The surface that this nanobody covered on a legume NAD(P)H dehydrogenase (quinone) consisted of neighbouring helices and an adjoining loop, rich in aromatic side chains. All structures and effects on binding described here came from computational prediction, and none was measured.

Target: MAVKIYIVYYSMYGHIEKLAKKVQEGVNSVEGAEATLWQVPETLPSEELAKLRALPKSIVPIIHPNQLPEADSFIFGFPTRFGMMAAQFKAFLDSTEELCKTQRLAGKSAGIITSTSSQGGGQETTVLTAITPLAHHGMIFVPFGIRFAYSNEFGNVKEVKGGSPYGAGTYAEREGPTSIESMHAFDHGYYFANITKQLKEATA

Starting nanobody: EVQLQASGGGLVQAGGSLRLSCAASRSISSMDRMGWYRQAPGKQRELVASIARKDYTFYPDSVKGRFAISRDNAENTVYLQMNSLKPEDTAVYYCNTIVNFFEEFWGQGTQVTVSS

Co-folded model of the target and the binder:
Amino acid sequence: MAVKIYIVYYSMYGHIEKLAKKVQEGVNSVEGAEATLWQVPETLPSEELAKLRALPKSIVPIIHPNQLPEADSFIFGFPTRFGMMAAQFKAFLDSTEELCKTQRLAGKSAGIITSTSSQGGGQETTVLTAITPLAHHGMIFVPFGIRFAYSNEFGNVKEVKGGSPYGAGTYAEREGPTSIESMHAFDHGYYFANITKQLKEATA
Amino acid sequence: EVQLQASGGGLVQAGGSLRLSCAASRSISSMDRMGWYRQAPGKQRELVASIARKDYTFYPDSVKGRFAISRDNAENTVYLQMNSLKPEDTAVYYCNTIVNFFEEFWGQGTQVTVSS
């Protein structure tokens, strides 16, 4: 039976959603793994969203917290706000209190993808601060690392790109992820799916 | 221990085409990712094309639309078709592979020179 990976995200302007779709392609390229995309609920009233020029929500289904135990592992995605995850995603995590009390997600792995609007805009701190709720749930954070086809690209200071060793990322100033950012996201999903299979096999 | 042999480089006039080959000593169907990189004198090595499982491909903007990566699993060979070549494409071209997520293997380079 295929390992089940839920990619759960908040996306106001489509950048995280596009990145999540590339992660999904990476997961689905692994035999015996499958990824499902989920959005978290919005928290802002419609008049505030109009003022911010937010995109309409896509047709990707909204997840309910009680669906999280169905998956073997997760990729969580959100924009950066002040070096932390977007409030909409934090609100979703707050709604997982009962799962946390019962440790229903313990032992499951999670990766993180982010977007930011500026160089130095907190993409690493956003991931690092997002690890704390994973720890409270007893989950295993799975980083991406630097080896998997990145070494020369991460060292190239002349090219602005999203992402870090903590996970794939994108800068929110373009219509979508660059080709390099898309390759990183695909590879992140591919790697993460293989780690999920190994962890599940080890506990079987 | 994967041995990679890149070939097909040479001298070509601007606007021309070349096809590079990268032959692997083992089955390429089990490799996580294969790619082509290039390095001009005094510059960092940079990615020019990558191919992953299920033939997903990735290109930087500098070559997108001009270069195409492909593979032939039966011949254990990855190809780079380079069209509309520019003098800026002049470099030593290398192929590589990632195996078991962390094991990186590189071929010897092949020189591509694009004259104006």

Residues are numbered sequentially along each chain, without an antibody numbering scheme. Each variant was built on, and compared with, the best design so far, called the reference.

## Variant 1

The binder received D32Y in CDR1, R53P and F58P in CDR2, and I98L in CDR3. D32 and R53 had hydrogen-bonded to target Y190, F58 had covered target S182, M183 and F186, and I98 had touched target F148. The swaps left a predicted binder about as good as the reference, and were dropped. Both bonds to Y190 vanished and P58 kept only M183, but Y32 bonded to target D187 and P53 met target S29 and F186. Gains may have offset losses.

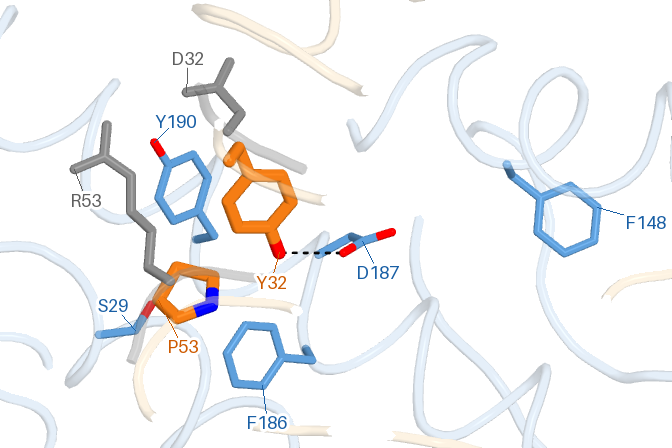
D32Y and R53P near target S29, F186, D187 and Y190, with old side chains gray, new ones orange and target residues blue. Each close-up shows one of several predicted models, with close polar atoms joined by dashes; the text goes by what most predictions agree on, which may be fewer bonds.

## Variant 2

I98V shortened the binder side chain resting on target loop residue F148. Its predicted effect was a probable improvement, and it became the reference. V98 made no lasting contact, while binder R33 gained a hydrogen bond to target Y150. The smaller residue may have let its neighbours settle differently.

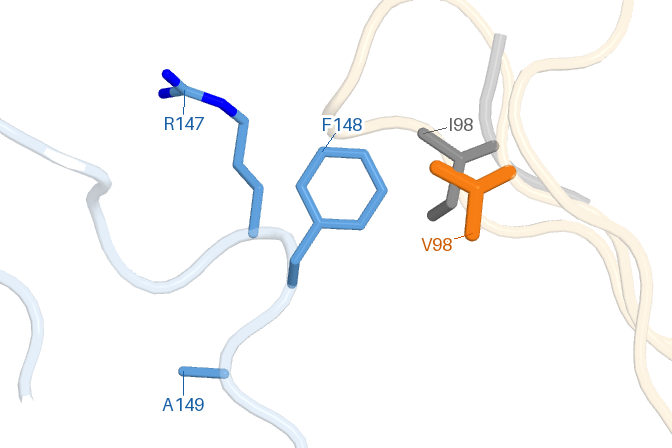
I98V beside target R147, F148 and A149.

## Variant 3

R33K, S50V, V98H and F102Y spanned all three CDRs. R33 had contacted target Y150 and M183 and formed a salt bridge with target D187. S50 had grazed M183, V98 had lacked a partner, and F102 had leaned on target R147. Modelled in complex, this variant was seemingly a stronger binder, and all four swaps were carried forward.

K33 kept the salt bridge and hydrogen-bonded to the backbone of target F148, whose ring also met binder H98 and D32. V50 settled against M183, and the new hydroxyl of Y102 allowed a bond to target Y191. A better grip on the loop plausibly helped, though no swap could be credited alone.

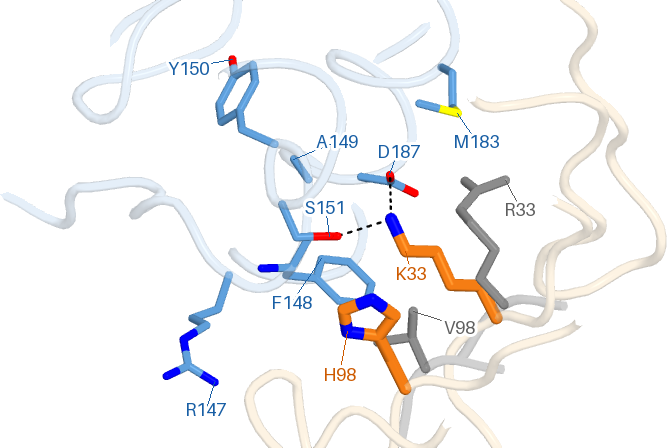
R33K and V98H near target F148, Y150, M183 and D187.

## Variant 4

Y59W enlarged a CDR2 residue whose backbone hydrogen-bonded to target S179. The swap was predicted to weaken the interaction greatly, and was discarded. That bond survived, but the binder shifted, losing the D32 contact and K33 hydrogen bond with target F148. The larger ring may have disturbed how the whole binder sat.

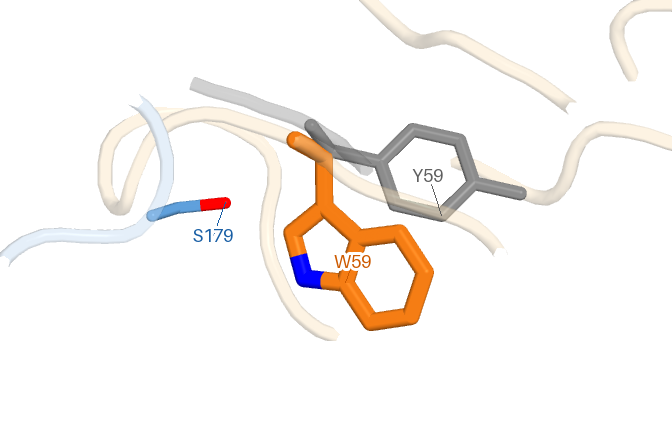
Y59W beside target S179.

## Variant 5

D32M, K33W, Y56N and F101Q came together. Binder D32 had bonded to target Y190, K33 had held target D187 and F148, Y56 had rested on target E25 and F186, and F101 had touched target F148, Y190, Y191 and N194. Compared with the reference, they produced far looser predicted binding. No reliable placement emerged, perhaps because polar anchors and aromatic packing were removed at once.

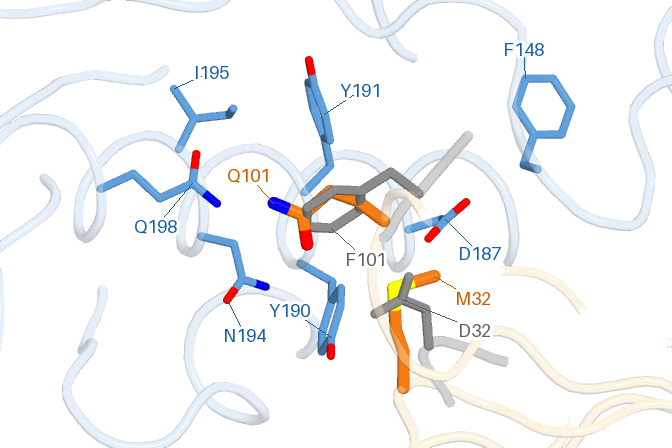
F101Q and D32M near target F148, D187, Y190, Y191 and N194.

## Variant 6

This variant combined K33V, Y56F, F58W and Y102I. The old residues had supplied the salt bridge to target D187, two rings against target F186 and the bond to target Y191. The computed verdict was strongly detrimental. The binder's position was too uncertain to read contacts, although valine and isoleucine could not have made those polar links.

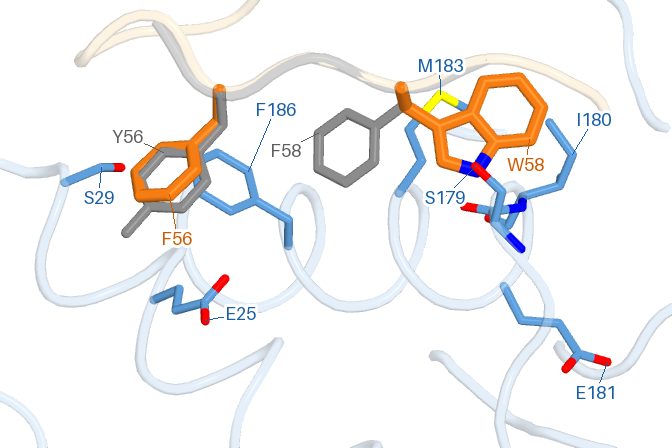
F58W and Y56F, overlaid on the reference pose, near target E25, M183 and F186.

## Variant 7

K33V and K54Y replaced two binder lysines, the first engaging target D187 and F148, the second touching target S29. The pair left a much weaker predicted binder, with no dependable binding geometry. Loss of the salt bridge was a likely cause, but K54Y could not be excluded.

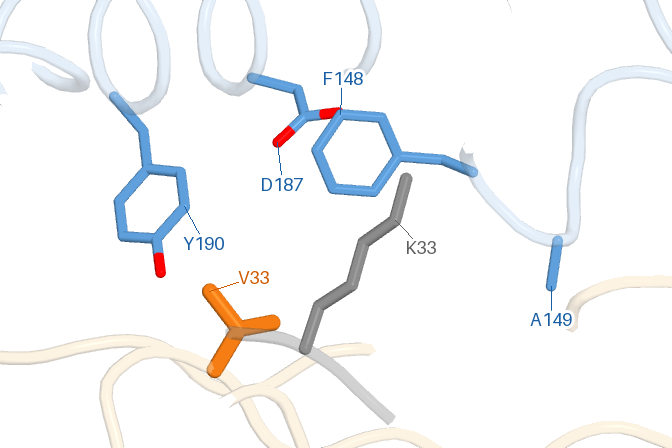
K33V near target F148, A149, D187 and Y190.

## Variant 8

R53M and F101L changed two binder residues bordering target Y190. R53 had hydrogen-bonded to it, while F101 had also touched target F148, Y191 and N194. The prediction was a probable improvement, and both swaps entered the reference. M53 lay against Y190 and target S29, and L101 kept Y190, Y191 and N194 while releasing F148. Aliphatic side chains may have fitted around the tyrosines well enough to outweigh a lost hydrogen bond.

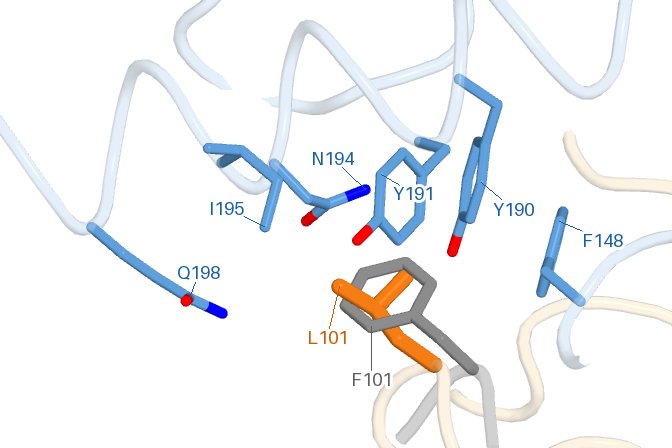
F101L near target F148, Y190, Y191 and N194.

## Variant 9

K33R, K54A, H98V and L101F were tried together. Binder K33 and H98 had held target F148, K54 had touched target S29, and L101 had met target Y190, Y191 and N194. In the modelled complex, this was seemingly a far weaker binder. R33 still paired with target D187, and A54 and F101 kept their predecessors' partners, but binder positions 32, 33 and 98 all let go of F148. The charge pair alone was apparently insufficient.

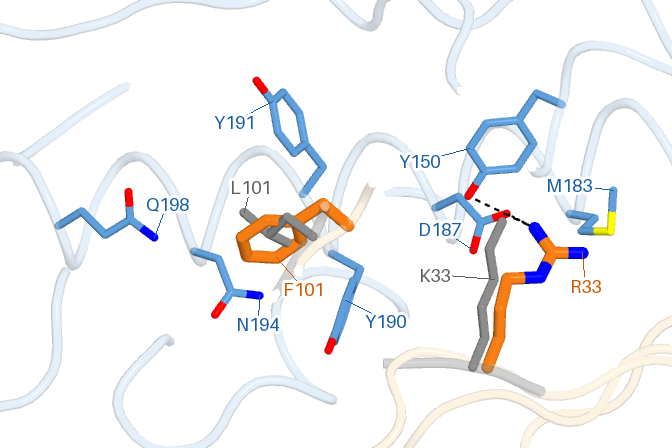
L101F and K33R near target M183, D187, Y190 and Y191.

## Variant 10

L101W put a large ring where the binder's leucine had contacted target Y190, Y191 and N194. It was predicted to weaken the interaction. W101 reached target F148 and Q198 but left Y190, and neighbouring binder Y102 lost Y191. The indole was probably too bulky to share this patch.

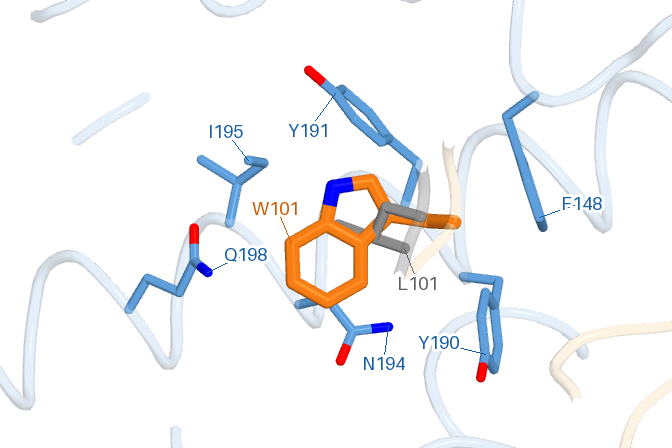
L101W near target F148, Y190, Y191, N194 and Q198.

## Variant 11

The swaps were K33R, M53R, L101F and E104D. K33 had bound target F148 and D187, M53 and L101 had flanked target Y190, and CDR3 residue E104 had made no stable contact. Against the reference, they produced much looser computed binding. R33 retained only its salt bridge, R53 merely brushed the surface, and neither F101 nor binder Y102 held target Y191. These scattered losses probably added up.

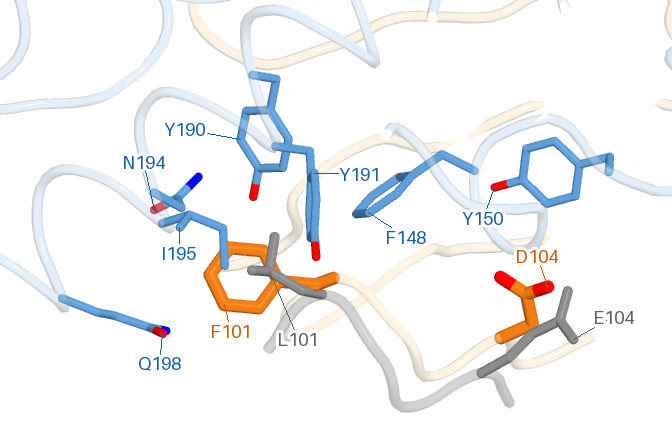
L101F and E104D near target F148, Y150, Y190 and Y191.

## Variant 12

Y56N replaced the binder ring lying on target E25 and F186, and E104K reversed the charge of a residue with no regular partner. The predicted verdict was severely detrimental. N56 kept only F186, K104 found no partner, and the binder's hydrogen bonds to target F148 and Y191 disappeared. Either reduced packing or the altered charge might have unsettled the interface.

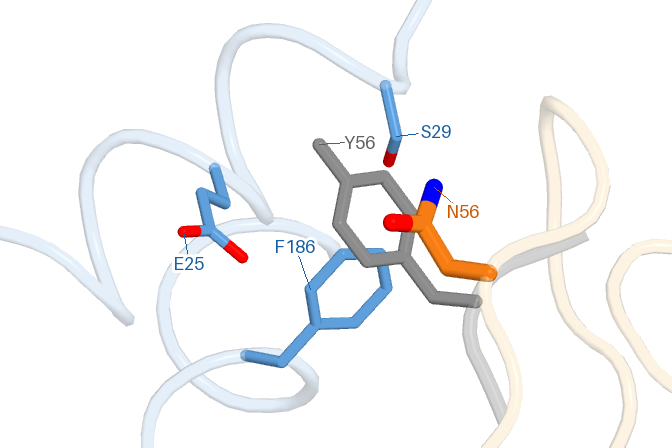
Y56N near target E25, S29 and F186.

## Variant 13

F58Y added a hydroxyl to the binder ring covering target S182, M183 and F186. It left a far weaker predicted binder. Y58 touched only M183, and binder Y59 lost its backbone bond to target S179. The hydroxyl may have displaced the ring. Proline had also kept only M183 without an overall penalty, but among other swaps in an earlier design.

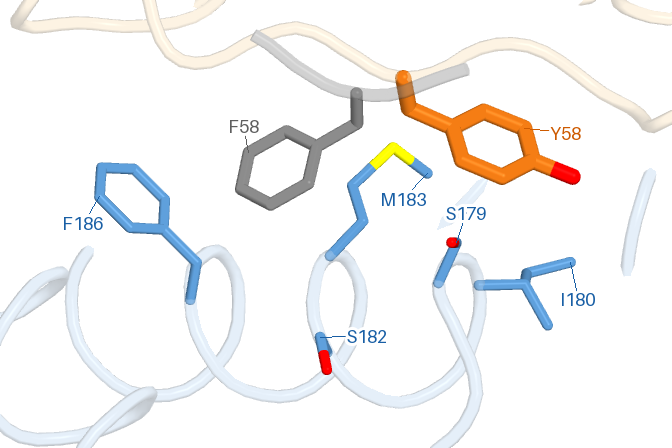
F58Y near target S179, S182, M183 and F186.

## Variant 14

K33W, K54L, Y56R and F58A replaced binder residues that had engaged target D187 and F148, S29, E25 and F186, and the patch around M183, respectively. The computed effect was a probable, and large, impairment. No trustworthy complex was obtained, as with every variant that lacked a positive charge at binder position 33, though each carried other swaps.

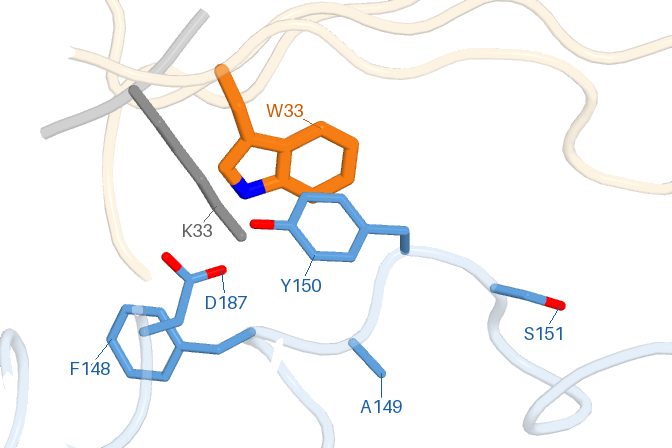
K33W near target F148, Y150 and D187.

## Variant 15

E104T removed the charge from a binder residue with no persistent target contact. Modelled with the target, the variant was seemingly no different as a binder, and the reference stayed. T104 also lacked a partner, suggesting that this position lay outside the working interface.

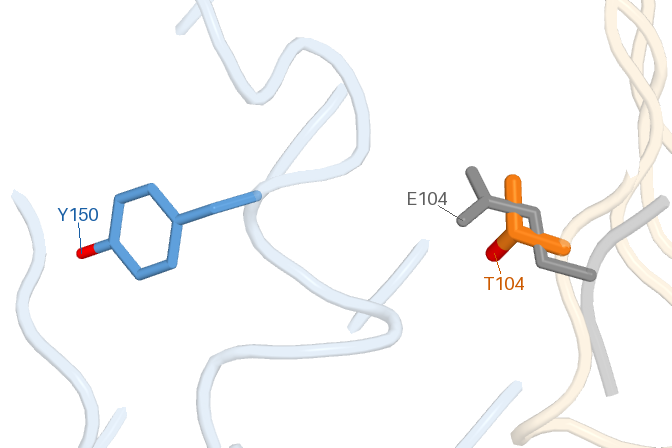
E104T with target Y150.

## Variant 16

M53W and H98V changed the binder residue resting on target S29 and Y190 and the one against target F148. The pair was predicted to weaken the interaction sharply. Both new residues kept the same partners, so the contacts did not explain the drop.

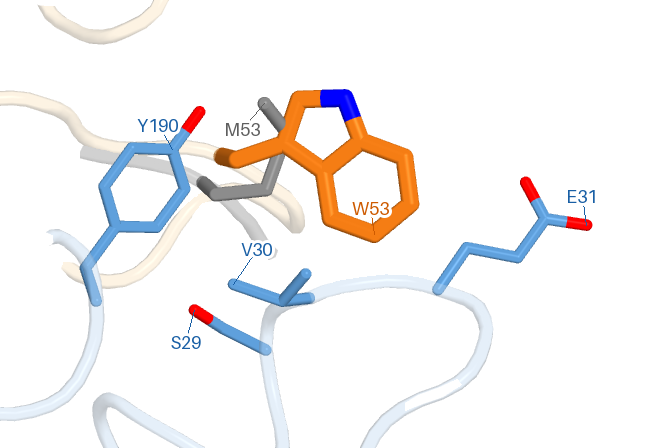
M53W near target S29, E31 and Y190.

## Variant 17

L101R introduced a charge where the binder's leucine had lain against target Y190, Y191 and N194. Relative to the reference, it produced far looser predicted binding. R101 hydrogen-bonded to N194 but left both tyrosines, and binder K33 lost its bond to target F148. One polar link apparently could not replace the nonpolar packing.

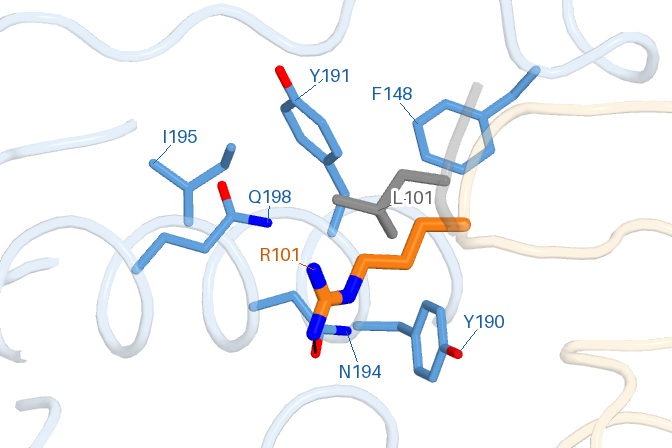
L101R near target F148, Y190, Y191 and N194.

## What this target favored

The best design was variant 8, predicted to bind far better than the start through a confidently modelled interface. It carried R33K, S50V, R53M, I98H, F101L and F102Y.

Final nanobody: EVQLQASGGGLVQAGGSLRLSCAASRSISSMDKMGWYRQAPGKQRELVAVIAMKDYTFYPDSVKGRFAISRDNAENTVYLQMNSLKPEDTAVYYCNTHVNLYEEFWGQGTQVTVSS

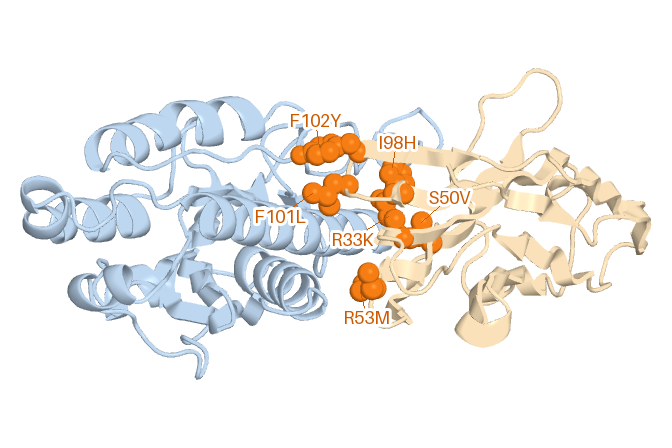
The final complex, with the target pale blue, the binder pale orange and side chains differing from the start as orange spheres.

The predictions favored lysine at binder position 33, which reached both target D187 and the F148 backbone, with binder D32 and H98 alongside that ring. Around target Y190 and Y191 they favored moderately sized nonpolar residues, M53 and L101, supported by hydrogen bonds from binder D32 and Y102. Binder V50, Y56 and F58 covered the patch around target M183 and F186, while Y59 bonded to target S179 through its backbone. Binder position 104 tolerated threonine.

The predictions disfavored tryptophan at binder positions 59 and 101, arginine at 101 and tyrosine at 58, each tested alone. Replacing K33 or Y56 also fared badly, although only in combination with other swaps.